Biochemist: The target is a bacterial polyketide cyclase: MTVIRIEESVTLPVTPEVTYGMITSEPGYETFIGWGPIPAIQGLEWHQGNPRIAGSHATVFSSDGSTHSERVVVAEPPYHYAVAIGDFASAFRLLTEGATERWVLSDVAEGTRIDRTFEFRLRSPLLWPLGAAFGAAFRKAVRVSHDEFRRITAPA

The starting design is a 94-residue minibinder: RRITDRELRRLARWYRRQLRRFGENSSPEEVKRLGRTVLKLALYLYRSFKRRGDRDARELAEEMRRAIRLFARIFREEIRRARRRRRRRRRRRR

Predicted starting complex, target first:
Amino acid sequence: MTVIRIEESVTLPVTPEVTYGMITSEPGYETFIGWGPIPAIQGLEWHQGNPRIAGSHATVFSSDGSTHSERVVVAEPPYHYAVAIGDFASAFRLLTEGATERWVLSDVAEGTRIDRTFEFRLRSPLLWPLGAAFGAAFRKAVRVSHDEFRRITAPA
Amino acid sequence: RRITDRELRRLARWYRRQLRRFGENSSPEEVKRLGRTVLKLALYLYRSFKRRGDRDARELAEEMRRAIRLFARIFREEIRRARRRRRRRRRRRR
């Protein structure tokens, strides 16, 4: 049971309530514009519920033509949001059986600190070297996403 | 950013040990299936890095190309070991 864990943080100059609203919005999802082998999110189709209701389920459409599922596991505004990610239709299905993504928001003097954690469960420990390479690329995609959040929340 | 040659050699030795351990508990077909998966994923990463075209991505693509060749050799060796182990087990059951 080998897990690739990615932890990234960013601080935004807006309240946790505004931050939570943004990260759970479709435009917020679309700030994930990808990097290298990591495709961009281009849209979502909610089959049940919406991103702000625990138990909700969506198909995510990516820039490489692939899809995956997301299920909202935690929706506790304004501080805690988590999703289960799976059903990869891309080459990623060979690497992982699924992932979790957790957002933890906190009040700080500068606004809101986001602590974001991804855990990808590898299908075999023998995939670890490829998992690590994927993880490095994914970390860059997360940082690019955080740059987008900083840009759209920056003071005028 | 770069792994040292010493670190890379340690990683390669670790990988060979893990694959041998897996192979000892697996059929030759299972080893072959894992090898195909590893090579498909390595090729996918290679193509993705090559497509970007910047210098860092080109360096990663070249490293992945070399890794593909190494993986192909390592898995061929382990498939042969798995086939020998199966033959020995079949003889002992007689």
């Amino acid at each position: 049971m080998t897990v690739i864990r990615i932890e990234e943080s960013v601080t935004l100059p807006v309240t946790p309530e505004v931050t939570y609203g943004m990260i759970t919005s479709e435009p917020g999802y679309e700030t994930f514009i990808g990097w290298g082998p990591i495709p961009a999110i281009q849209g979502l189709e909610w089959h049940q519920g919406n991103p702000r209701i625990a138990g909700s389920h969506a198909t995510v459409f990516s820039s490489d033509g692939s899809t995956h599922s997301e299920r909202v596991v935690v929706a506790e505004p304004p501080y805690h949001y988590a999703v289960a990610i799976g059903d990869f239709a891309s080459a990623f299905r060979l690497l992982t059986e699924g992932a979790t993504e957790r957002w933890v928001l906190s009040d700080v003097a500068e606004g809101t600190r986001i602590d974001r954690t991804f855990e990808f469960r590898l299908r075999s420990p023998l995939l670890w070297p490829l998992g690590a390479a994927f993880g490095a690329a994914f970390r860059k995609a997360v940082r690019v996403s955080h740059d987008e959040f900083r840009r759209i929340t920056a003071p005028a | 950013r770069r792994i040292t040659d010493r670190e890379l050699r340690r990683l390669a030795r670790w990988y060979r040990r893990q694959l041998r351990r897996f192979g000892e508990n697996s059929s030759p077909e299972e080893v072959k299936r894992l090898g195909r998966t590893v090579l498909k994923l390595a090729l996918y990463l290679y193509r993705s890095f090559k497509r970007r075209g910047d210098r860092d991505a080109r360096e990663l693509a070249e490293e992945m190309r070399r890794a593909i060749r190494l993986f192909a050799r390592i898995f061929r060796e382990e498939i042969r070991r798995a086939r020998r182990r199966r033959r020995r087990r079949r003889r002992r059951r007689r």

Where does it sit?

Structural biologist: Every structure and effect here comes from a computed model of the interface, not from measurement. The site is largely hydrophobic. Binder helix 1 lies against the target's Leu126, Trp128 and Pro129. Helix 2 crosses the target's Leu130 and a patch formed by Ala91, Phe92, Leu94 and Leu95, then reaches the loop holding Trp35, Gly36 and Pro37. Helix 3 also meets target Leu130.

Biochemist: Binder Phe22, in helix 1, rests on target Leu126. Should I worry that F22I might wreck binding?

Structural biologist: Yes, binding is predicted to worsen sharply. The variant cannot be placed on the target with confidence, so its contacts are unknown. Branched isoleucine may be unable to cover the leucine as a flat ring does.

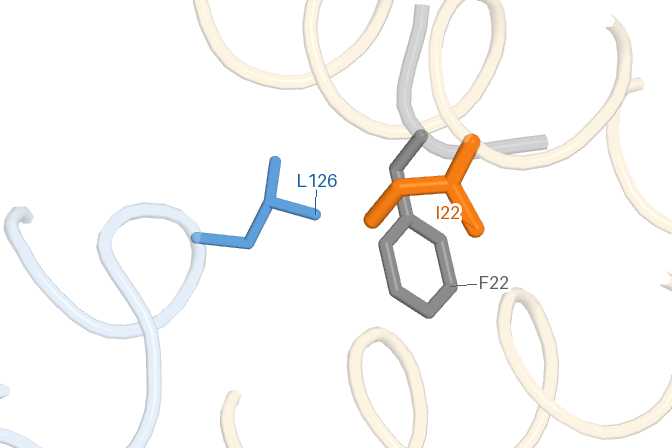
F22I laid onto the parent's pose, with the old side chain gray, the new one orange and target Leu126 blue. These views use one predicted model apiece and draw its polar contacts as dashes; the text follows the consensus of the predictions, so the two can differ.

Biochemist: Binder Tyr15, in the same helix, touches target Leu126 and Pro129 and hydrogen-bonds to the Leu126 backbone. What verdict would you give Y15F?

Structural biologist: Very unfavourable; predicted binding falls steeply, and no reliable pose emerges. Phenylalanine keeps the ring and lacks only the hydroxyl, which suggests that the hydrogen bond is an important anchor.

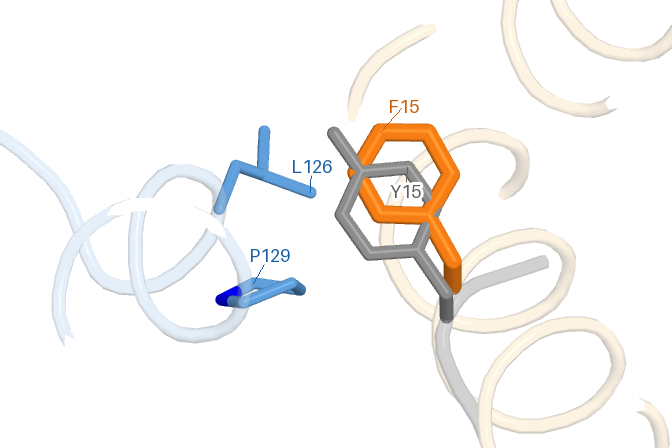
Y15F beside target Leu126 and Pro129.

Biochemist: In helix 2, binder Tyr44 lies against target Ala91 and Phe92 and hydrogen-bonds to the backbone of Pro37. Is the Y44E variant a stronger binder than the parent sequence?

Structural biologist: No, it is predicted to be far weaker, and its placement is uncertain. Glutamate removes the ring and the hydroxyl donor, and would probably put a charge against a nonpolar surface.

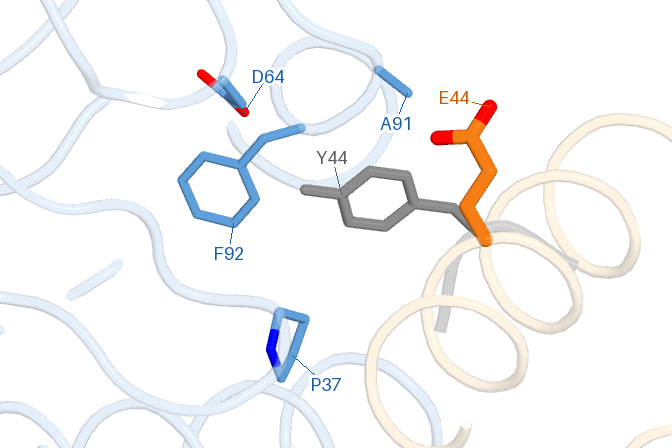
Y44E with target Pro37, Asp64, Ala91 and Phe92.

Biochemist: Further along helix 2, Phe49 contacts the target's Trp35 and Pro37. Is F49I expected to keep, gain or lose binding?

Structural biologist: It is likely to lose a great deal. Again there is no trustworthy pose to inspect. Aromatic rings fit well against tryptophan and proline, so hydrophobicity alone may be insufficient here. The starting design remains the parent sequence.

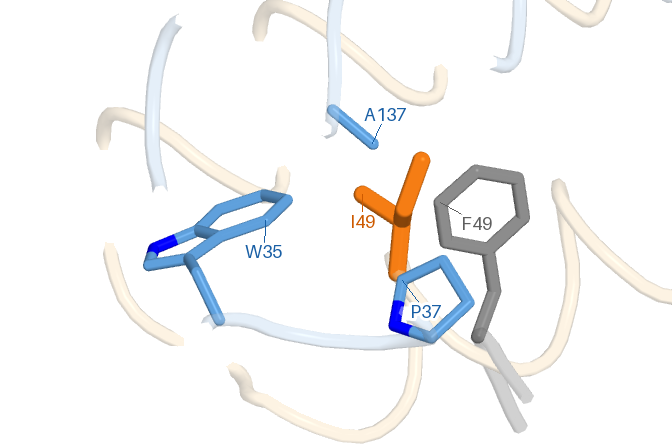
F49I with target Trp35, Pro37 and Ala137.

Biochemist: Binder Gln18, in helix 1, only grazes target Leu126. Say whether Q18E raises binding.

Structural biologist: It does, by a large predicted margin, and this variant becomes the parent sequence. Glu18 makes equally little contact with that leucine, so the contacts don't explain the gain. A negative charge might stabilise this arginine-rich helix, but that is conjecture.

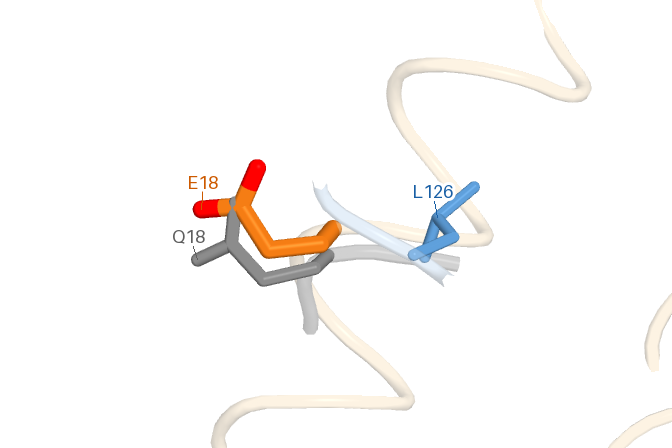
Q18E near target Leu126.

Biochemist: Binder Leu41, in helix 2, sits among target Ala91, Leu94, Leu95 and Leu130. I'm worried L41V might spoil binding. Should I be?

Structural biologist: No, it is predicted to enhance it, and the mutation is carried forward with Q18E. Val41 gives up Ala91 but keeps the target leucines, while binder Phe71 gains contact with target Leu130. A smaller side chain may let the helices settle differently in this particular sequence.

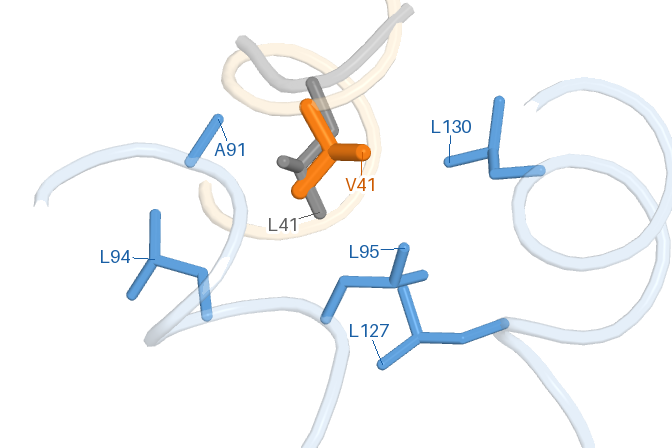
L41V among target Ala91, Leu94, Leu95, Leu127 and Leu130.

Biochemist: That Phe71, in helix 3, now leans on target Pro129 and Leu130. How would you judge F71V?

Structural biologist: Unfavourable; modelled binding goes down, so Phe71 stays. Val71 has no consistent contact with the target, probably because it is too short. Elsewhere, binder Val38 loses target Leu130, binder Leu60 loses target Trp35, and the salt bridge from binder Asp56 to target Lys140 disappears. The ring may help seat all of helix 3.

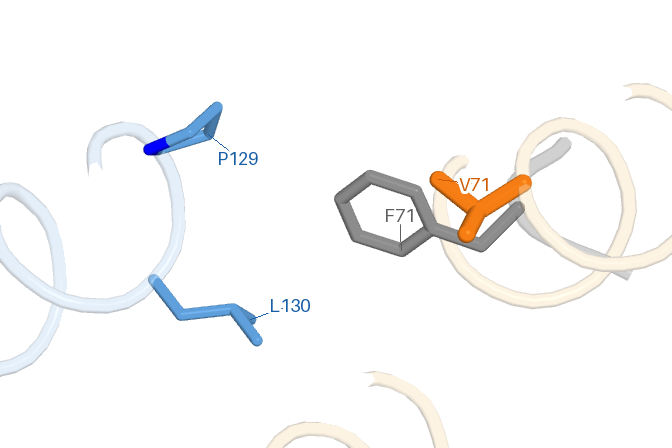
F71V beside target Pro129 and Leu130.

Biochemist: Binder Glu18 still just brushes target Leu126. Does the reversion E18Q bind more strongly than the parent sequence?

Structural biologist: No, the prediction is much weaker binding. Glutamine's contact is just as marginal, so the cause stays unclear. The preference for glutamate does hold with either leucine or valine at binder position 41, and Glu18 is retained.

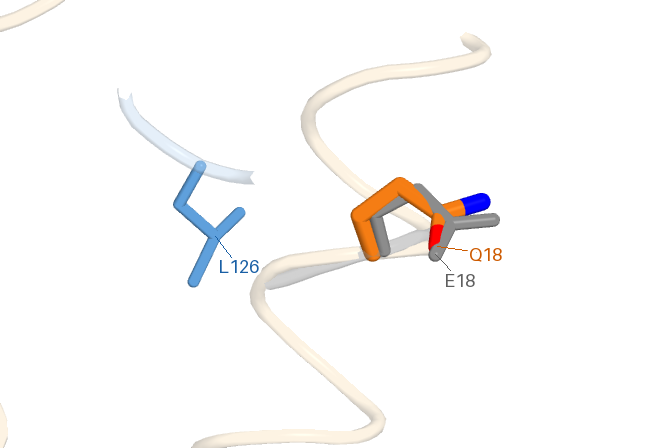
E18Q near target Leu126.

Biochemist: Binder Arg52, at the end of helix 2, lies over target Trp35 and Gly36. Would you expect R52E to keep, gain or lose binding?

Structural biologist: It is predicted to gain, and it joins the parent sequence. Glu52 keeps both contacts and hydrogen-bonds to Trp35 and the Gly36 backbone. Binder Asp54 also bonds to target Trp35, and binder Tyr44 settles against target Pro37, though binder Trp14 loses target Pro129. The benefit could come from removing arginine's bulky end group beside the loop, so I wouldn't assume the new bonds are responsible.

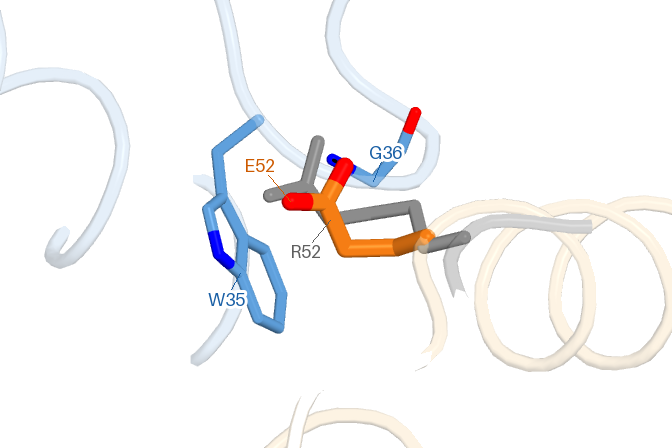
R52E beside target Trp35 and Gly36.

Biochemist: Binder Ala57, in helix 3, touches that same Trp35. Tell me whether A57W raises binding.

Structural biologist: It doesn't; it lowers predicted binding, and Ala57 stays. Trp57 still meets target Trp35 and also reaches Ala136. However, binder Glu52 and Asp54 lose their hydrogen bonds to Trp35, and binder Asp56 loses its salt bridge with target Lys140. The large ring probably crowds a spot that suits a small residue.

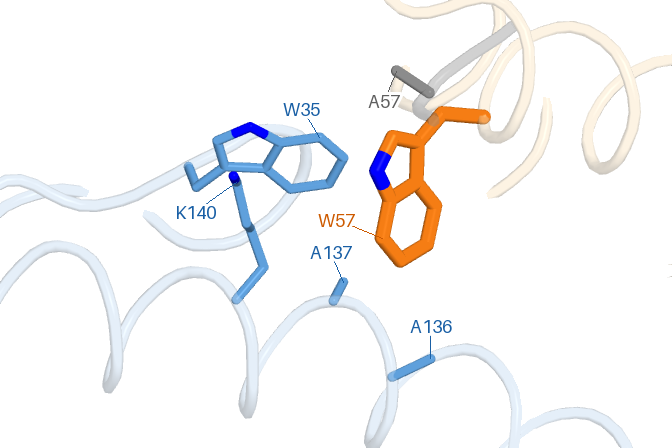
A57W with target Trp35, Ala136, Ala137 and Lys140.

Biochemist: Binder Val41 contacts target Leu94, Leu95 and Leu130. Is there reason to worry about going back with V41L?

Structural biologist: No, it seems to leave predicted binding alone. Leu41 keeps those contacts and regains target Ala91, and binder Asp54 now rests against target Trp35. Valine's earlier advantage isn't evident with Glu52 present, so it may depend on the surrounding sequence. The parent sequence keeps Val41.

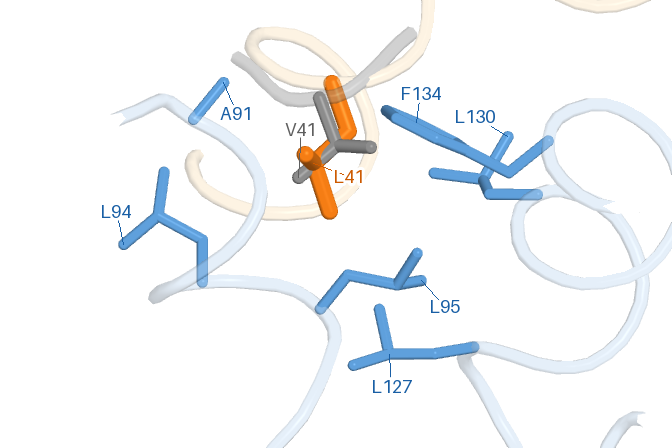
V41L among target Ala91, Leu94, Leu95, Leu127, Leu130 and Phe134.

Biochemist: Binder Thr37, in helix 2, hardly reaches target Leu94 and Leu127. What is your verdict on T37E?

Structural biologist: Neutral; computed binding is about flat, and the mutation isn't adopted. Glu37 makes fuller contact with target Leu94, and binder Asp54 and Leu60 come against target Trp35 and Ala136, respectively. Binder Val41 loses target Leu95. These shifts may cancel, or simply matter little.

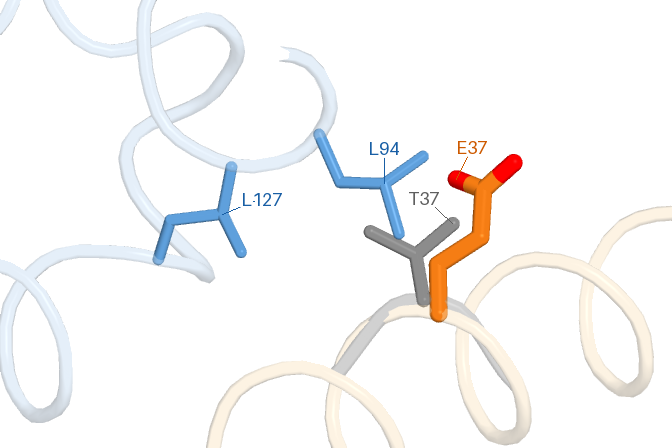
T37E near target Leu94 and Leu127.

Biochemist: One helical turn on, binder Lys40 lies along target Leu94. Is the K40E variant a stronger binder than the parent sequence?

Structural biologist: No, they are predicted to be about equivalent, so Lys40 stays. Glu40 touches the same leucine, while binder Asp54 and Asp56 add packing against target Trp35. The leucine probably meets the carbon stem of either side chain, leaving the sign of the charge unimportant.

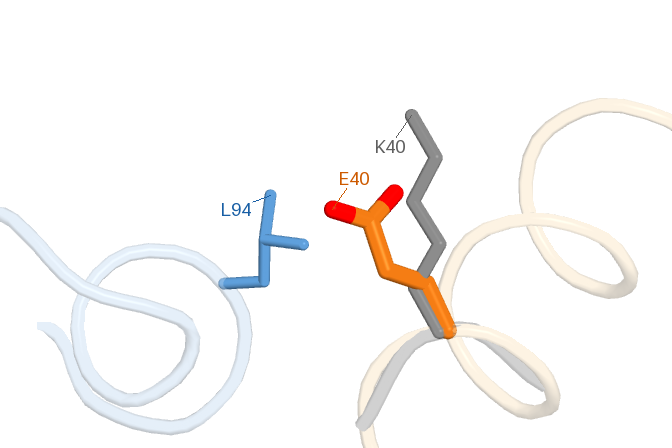
K40E beside target Leu94.

Biochemist: Binder Glu52 both touches and hydrogen-bonds to target Trp35 and Gly36. Should E52K keep, gain or lose binding?

Structural biologist: It is expected to keep it. Lys52 touches both residues without the hydrogen bonds. Binder Asp54 also loses its bond to Trp35, and binder Val41 loses target Leu95, while binder Trp14 and Asp56 gain packing against target Pro129 and Lys140, respectively. Neither the negative charge at position 52 nor those bonds appear essential, which fits the idea that arginine's shape is the drawback. Glu52 remains in the parent sequence.

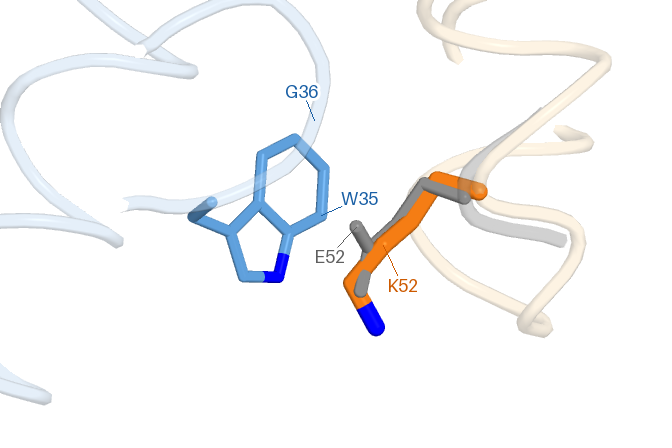
E52K beside target Trp35 and Gly36.

Biochemist: Binder Leu34, in helix 2, sits against target Leu126. Does L34F raise binding?

Structural biologist: It doesn't; predicted binding is essentially level, and Leu34 is kept. Phe34 spreads over target Ser124, Leu126 and Leu127. Binder Trp14 and Asp54 pick up packing against target Pro129 and Trp35, respectively, while binder Val41 loses target Leu95. There seems to be room for a ring, but no net benefit from it.

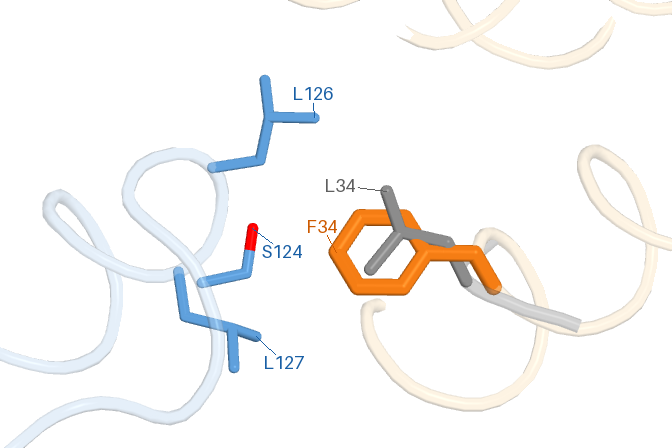
L34F with target Ser124, Leu126 and Leu127.

Biochemist: Which design comes out best overall?

Structural biologist: Q18E+L41V+R52E, which has a confidently modelled interface and is predicted to bind far better than the starting design: RRITDRELRRLARWYRRELRRFGENSSPEEVKRLGRTVLKVALYLYRSFKREGDRDARELAEEMRRAIRLFARIFREEIRRARRRRRRRRRRRR

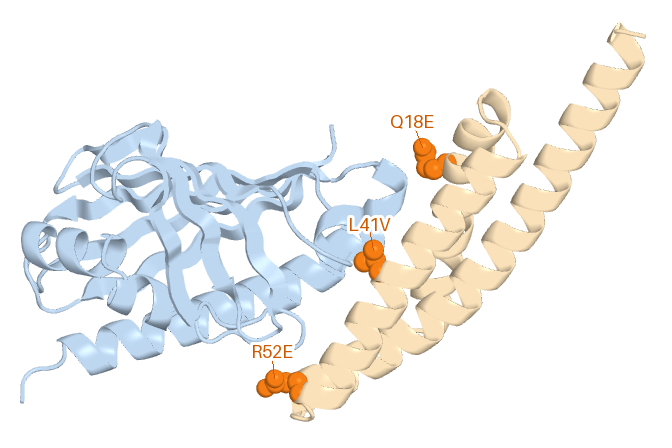
The whole final complex, with the target pale blue, the binder pale orange and the side chains that differ from the start as orange spheres.

Biochemist: So what does this target want from a binder?

Structural biologist: The predictions favor aromatic side chains spread across its hydrophobic surface. Binder Tyr15, Phe22 and Phe71 cover the target's stretch from Leu126 to Leu130, while binder Tyr44 and Phe49 hold the loop from Trp35 to Pro37. Both tyrosines also hydrogen-bond to the target backbone. Between those regions, binder position 41 suits an aliphatic residue, with valine doing at least as well as leucine.

Around the binder's edges, they strongly favor glutamate over glutamine at 18, despite its minimal contact. At 52, glutamate is preferred to arginine, and lysine does about as well as glutamate. Position 34 tolerates phenylalanine, and 37 and 40 tolerate glutamate, without predicted gain. The changes to avoid are removing the Tyr15 hydroxyl, putting glutamate in place of Tyr44, trading the interface phenylalanines for smaller branched residues, and forcing a bulky side chain into position 57 beside the target's Trp35.